Student: The target is a RelE/ParE family type II toxin from Alphaproteobacteria: MRWKIVVHQKALEEIDNLPVEMRAKLARLLEIIQSVGPLGLCEPYAKSLGQKLWEIRLRGKDGIARVIYVALSNQTVGILHAFIKKTQKTPKQALDCAKKRLKEL

The starting nanobody, numbered sequentially, is: DVQLVESGGGVVQPGGSLRLSCVASGYGEIFLYMGWYRQAPGKEREKVAHIRLLGKPVYADSAKGRFTISRDESKNTVYLQMNSLRPEDTAAYYCRAFASRSLSFYWGQGTLVTVSS

The two are predicted to dock like this:
Amino acid sequence: MRWKIVVHQKALEEIDNLPVEMRAKLARLLEIIQSVGPLGLCEPYAKSLGQKLWEIRLRGKDGIARVIYVALSNQTVGILHAFIKKTQKTPKQALDCAKKRLKEL
Amino acid sequence: DVQLVESGGGVVQPGGSLRLSCVASGYGEIFLYMGWYRQAPGKEREKVAHIRLLGKPVYADSAKGRFTISRDESKNTVYLQMNSLRPEDTAAYYCRAFASRSLSFYWGQGTLVTVSS
Repeated sequence: MRWKIVVHQKALEEIDNLPVEMRAKLARLLEIIQSVGPLGLCEPYAKSLGQKLWEIRLRGKDGIARVIYVALSNQTVGILHAFIKKTQKTPKQALDCAKKRLKEL
Repeated sequence: DVQLVESGGGVVQPGGSLRLSCVASGYGEIFLYMGWYRQAPGKEREKVAHIRLLGKPVYADSAKGRFTISRDESKNTVYLQMNSLRPEDTAAYYCRAFASRSLSFYWGQGTLVTVSS
């Protein structure tokens, strides 16, 4: 049984702009989600942000990328926001961005 | 390994119609986004329409009401039905897609559309 992944249009651009190493790590984690669902990303790989939002951390030589996602109905995961920690964005700004994008899925 | 191949371009009179197709291929890939862009001579490439996996179509203002984007997920193919064509629609039309395994955007090589008398 396979989970579906959908990605917000702005998150597609953000993922495309990640360093190759981080994108490769993200791709492997997304294959796990597709195979066994989001519970296959247990701690320490995923952290709850509250309000059904979750975060993946991707460490690489260029810093730490953070990817915010949500579990949706019908075995679907929505990828909402991807960014590198060095961007000066506060946790609240990132969460607010993800909440807005969730409404736009 | 990802390839996007467009087809369906050609020469058509004003008021005519064309249907563009783009077949996307790649081992094990799911295409999370597929869309159409165009570039007229001397202008920047601009979005025409896109459709995300499980999403609704999105159109640029210049395409609304005249163009329809659709996709056949079983064939990894996206279509652009273009009706009521105008000389201003003359451009090279490019397919763009986001592939799930590489997590990257790709472009096709384009198909030419010429609208003239």

How does it sit?

Tutor: Every structure and binding effect here is computed, so however plausible, it remains unmeasured. The binder's CDR3 lies against helices, with L103 among target I15, R23, L26, A27 and L30. Binder Y33, F98 and F105 gather around target L12, while CDR2 meets the strand from K4 to V7.

Student: The first trial changes L to D at position 54 and S to P at 104. Would it bind less well?

Tutor: Yes, much less well, with no reliable pose predicted. Aspartate puts charge where leucine packed against target K4 and V6, and proline lacks serine's hydroxyl for bonding to R23. Either could matter.

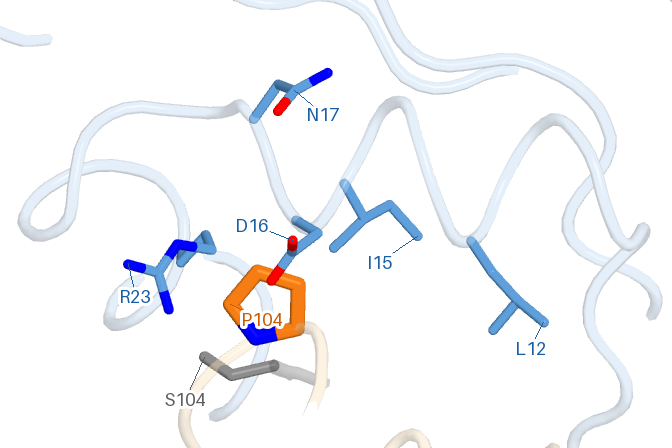
S to P at 104, overlaid on the parent's pose near target D16 and R23, with the old side chain gray, the new orange and the target blue. Here and below, any dashes link polar atoms that lie close in one sampled model; the text counts only contacts that most of the models share.

Student: Is binding diminished with R to W at position 52 and F to K at 105?

Tutor: Yes, sharply, in the prediction, and placement becomes uncertain. Arginine bonded to target V7's backbone, and phenylalanine covered L12, E13 and D16. Lysine may replace that hydrophobic cover poorly.

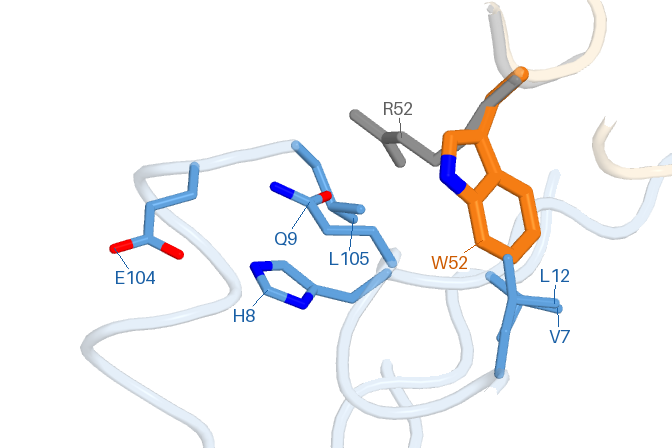
R to W at 52, overlaid on the parent's pose near target V7, H8 and Q9.

Student: Do L to V at position 53, L to I at 103 and S to T at 104 strengthen binding?

Tutor: No, predicted binding weakens greatly, without a convincing pose. All three now branch near the backbone, which might particularly disturb 103's fit against the target helices.

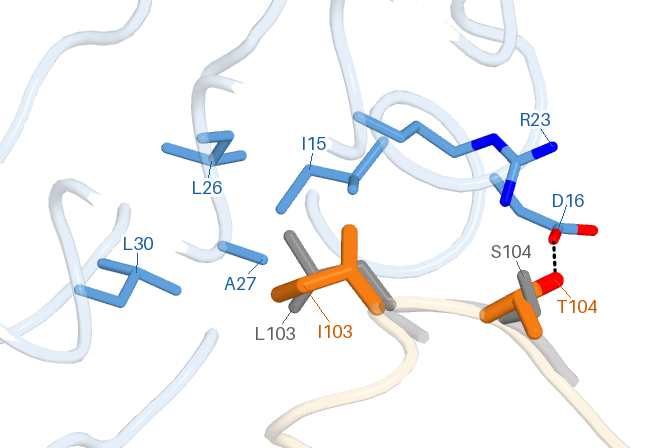
L to I at 103 and S to T at 104, near target I15, R23 and L26.

Student: With R to H at position 96 and S to D at 102, is it going to bind worse?

Tutor: Yes, far worse, by prediction, and no clear pose emerges. Serine only grazed target R23, but arginine formed a salt bridge with E13 that shorter, mostly neutral histidine is unlikely to preserve.

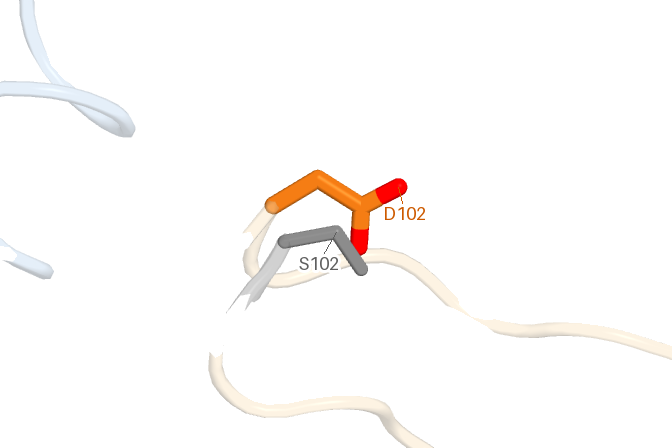
S to D at 102, with no target residue close enough to draw.

Student: Is binding gained or reduced with R to Y at position 52 and R to L at 101?

Tutor: Heavily reduced in the model, which finds no dependable pose. The arginines engaged target V7's backbone and E31 respectively, but their separate importance is unresolved here.

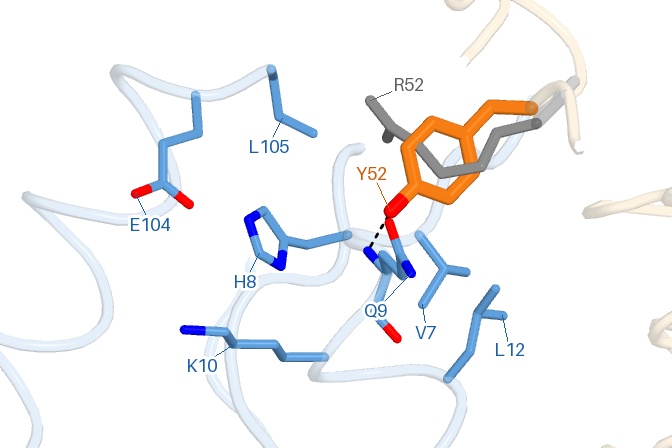
R to Y at 52, near target V7, H8 and Q9.

Student: Would S to D at position 102 with L to M at 103 bind less well?

Tutor: No, about as well, by prediction, so the parent stays. Binder 102 gains a backbone hydrogen bond to target R23, while methionine keeps I15, A27 and L30 but loses R23 and L26. Aspartate's acceptability here casts suspicion on the earlier histidine at 96.

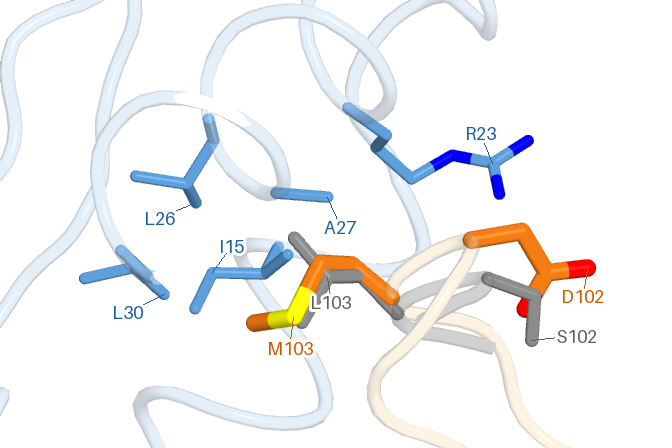
S to D at 102 and L to M at 103, near target R23, A27 and L30.

Student: Is binding diminished with R to N at position 52, R to P at 101 and L to M at 103?

Tutor: No, predicted binding is enhanced, making this the parent. Asparagine has no stable contact, and proline gives up the bridge to target E31, merely brushing A27, so neither arginine is indispensable. Methionine retains leucine's partners and adds a backbone bond to R23. Binder K47 now bonds to target Q9, and binder K56 rests on L105. Proline might stiffen the loop, but no change is isolated.

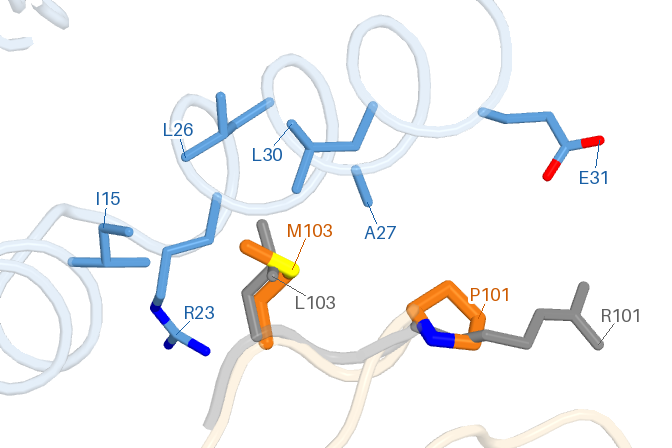
R to P at 101 and L to M at 103, near target R23, A27 and E31.

Student: Do Y to V at position 33, S to N at 104 and F to N at 105 bring stronger binding?

Tutor: No, modelled binding is far weaker, with no settled pose. Removing both rings probably uncovers target L12, and serine's bond to R23 is also at risk.

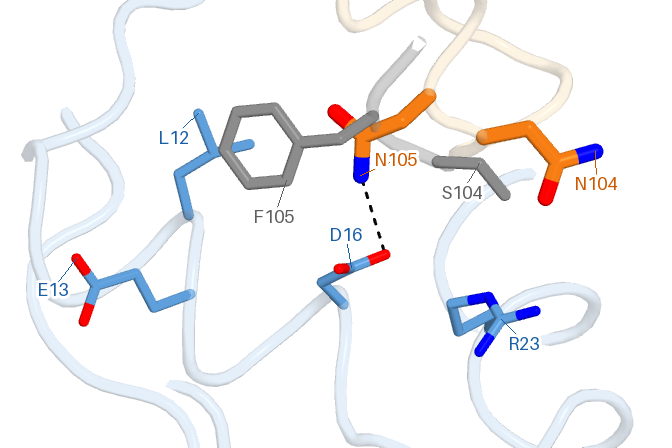
S to N at 104 and F to N at 105, near target L12, D16 and R23.

Student: Is L to F at both positions 32 and 54 going to bind worse?

Tutor: Yes, much worse is the prediction, with placement unresolved. Binder L32 skimmed target I5 and V7, and L54 packed against V6. Rigid rings may crowd this strand.

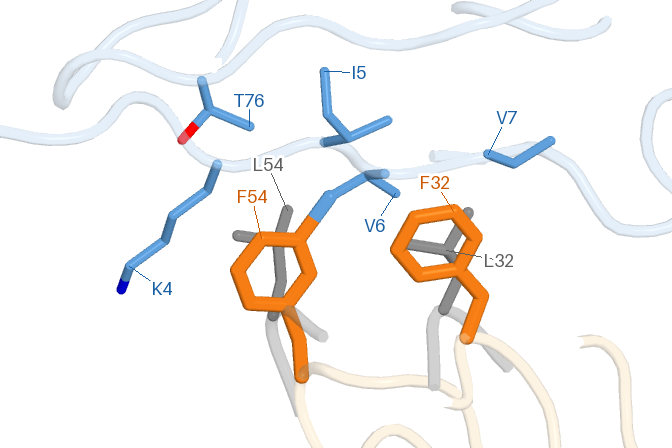
L to F at 32 and 54, near target I5, V6 and V7.

Student: Is binding gained or reduced with R to W at position 96, M to I at 103 and S to R at 104?

Tutor: Greatly reduced, as computed, leaving no trustworthy pose. Tryptophan cannot form the salt bridge to target E13, isoleucine alters the helix packing, and arginine could repel R23.

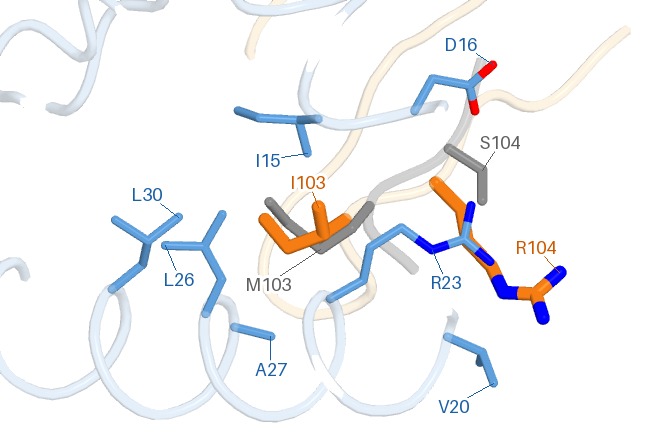
M to I at 103 and S to R at 104, near target I15, R23 and L26.

Student: Would M to L at position 103 with F to L at 105 bind less well?

Tutor: No, predicted binding is similar, and the parent stands. Position 103 keeps its packing but loses the backbone bond to target R23. Binder L105 still covers L12, E13 and D16, and bonds to D16 through its backbone, so a ring seems optional.

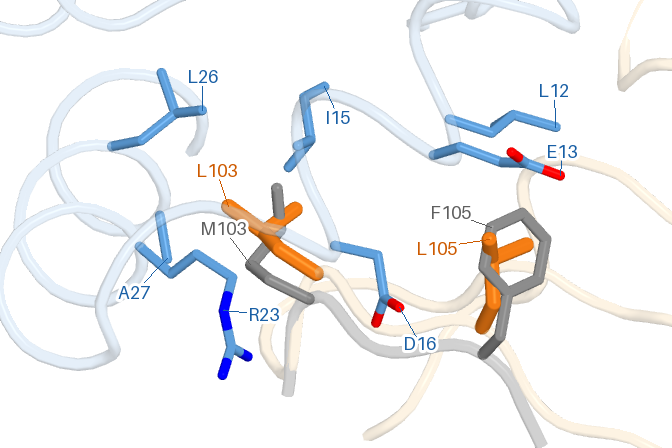
M to L at 103 and F to L at 105, near target L12, D16 and R23.

Student: Is binding diminished with Y to Q at position 33 and M to I at 103?

Tutor: Yes, severely, in a prediction lacking a firm pose. Polar glutamine replaces a ring against target L12. Isoleucine at 103 again accompanies a large drop, though never alone.

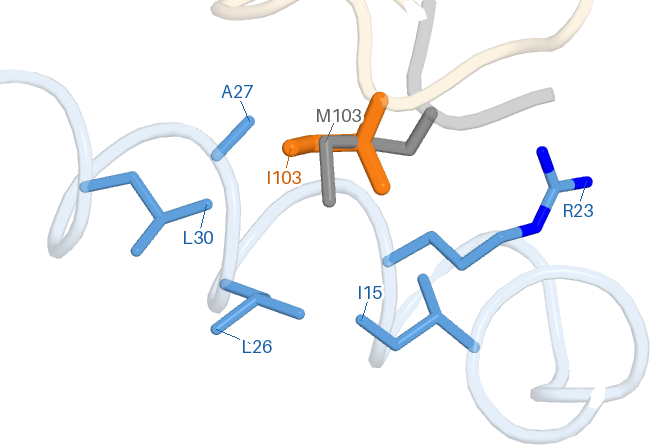
M to I at 103, near target I15, L26 and L30.

Student: Do Y to W at position 33 and L to F at 54 bring stronger binding?

Tutor: No, predicted binding weakens greatly. Tryptophan keeps target L12 and adds Q9, while phenylalanine trades V6 for K4. These contacts don't readily explain so large a drop.

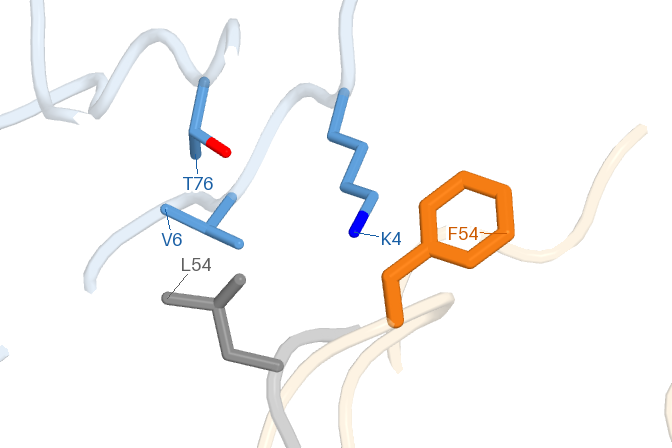
L to F at 54, near target K4 and V6.

Student: With F to W at position 98 and M to W at 103, is it going to bind worse?

Tutor: Yes, far worse in the model, and the pose is doubtful. Both originals packed against target I15, so two tryptophans may overfill that space.

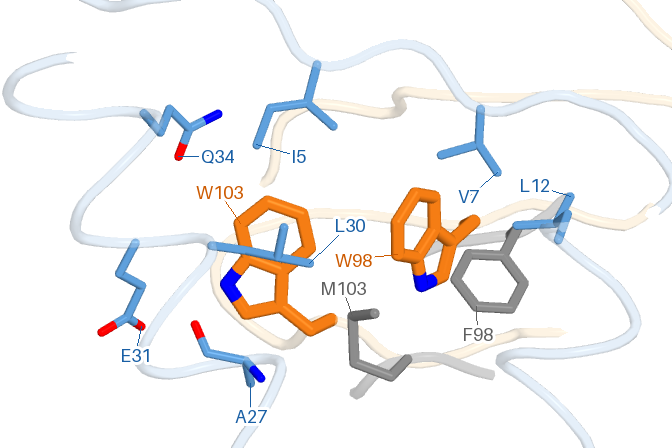
F to W at 98 and M to W at 103, near target L12, A27 and L30.

Student: Is binding gained or reduced with L to Y at position 53 and M to L at 103?

Tutor: Gained, by prediction, and both carry forward. Where L53 barely reached the strand, tyrosine packs against target V6, V7, H8 and L105, bonding to L105's backbone. That plausibly outweighs losing binder K56's packing and the bonds from 103 and 104 to target R23.

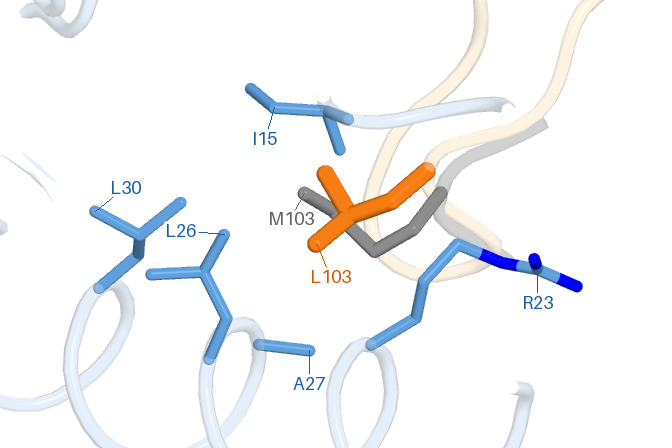
M to L at 103, near target I15, R23 and L30.

Student: Would I to T at position 30 with N to R at 52 bind less well?

Tutor: No, it is predicted to bind better and becomes the parent. Threonine drops a faint contact with target Q34. Arginine's length probably helps, as it bonds to V7's backbone and packs against H8 and Q9. Binder L54 regains target K4, which is now also Y53's packing partner.

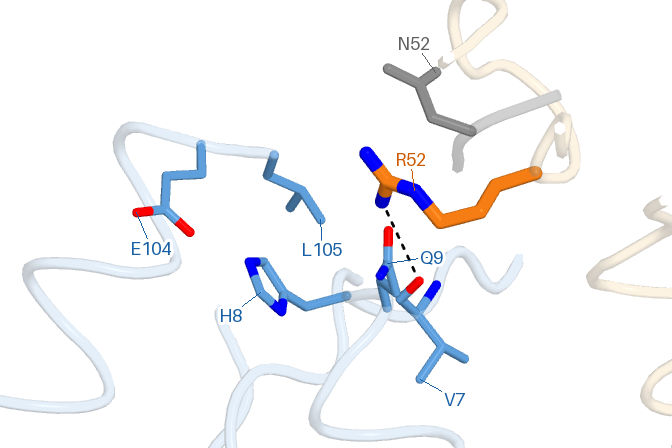
N to R at 52, near target V7, H8 and Q9.

Student: Is binding diminished with R to Y at position 52, Y to W at 53 and S to G at 102?

Tutor: Yes, predicted binding falls steeply. Tyrosine bonds to target Q9's backbone instead of V7's, and tryptophan loses K4 without finding another steady partner. Glycine gains a backbone bond to R23, apparently too little to offset a looser hold on the strand.

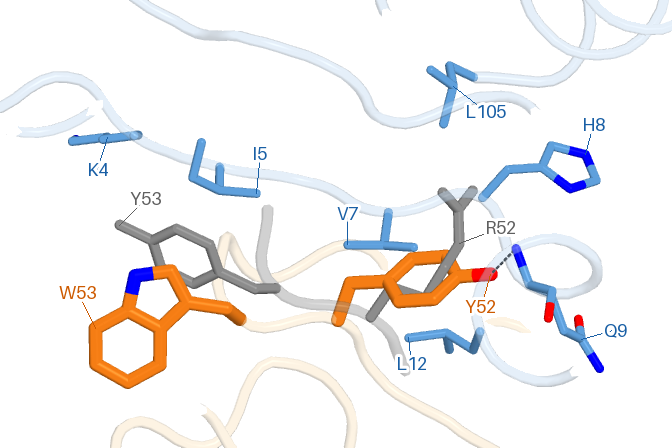
R to Y at 52 and Y to W at 53, near target K4, V7 and Q9.

Student: Which design is best overall?

Tutor: The one carrying I to T at position 30, L to Y at 53 and R to P at 101, with R52 and L103 restored. Its interface is confidently modelled, and predicted binding far exceeds the start's: DVQLVESGGGVVQPGGSLRLSCVASGYGETFLYMGWYRQAPGKEREKVAHIRYLGKPVYADSAKGRFTISRDESKNTVYLQMNSLRPEDTAAYYCRAFASPSLSFYWGQGTLVTVSS

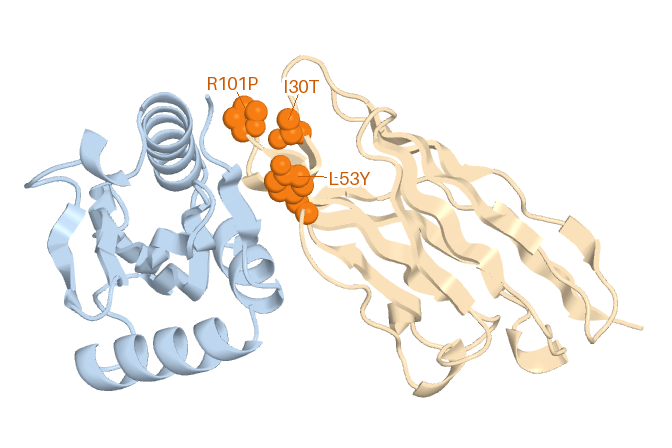
The final complex, target pale blue and binder pale orange, with side chains differing from the start as orange spheres.

Student: What does this target want?

Tutor: Against its helices, the predictions favor leucine or methionine at binder 103, Y33 and F98 around target L12, phenylalanine or leucine at 105, and R96 opposite target E13. Along its strand, they favor binder R52, Y53 and L54. The bridge to target E31 appears dispensable.

They discourage isoleucine or tryptophan at 103, aromatics at 52, phenylalanine or aspartate at 54, polar residues at 105, and replacing Y33, R96 or S104. Each warning rests on combined changes, so individual blame remains an inference.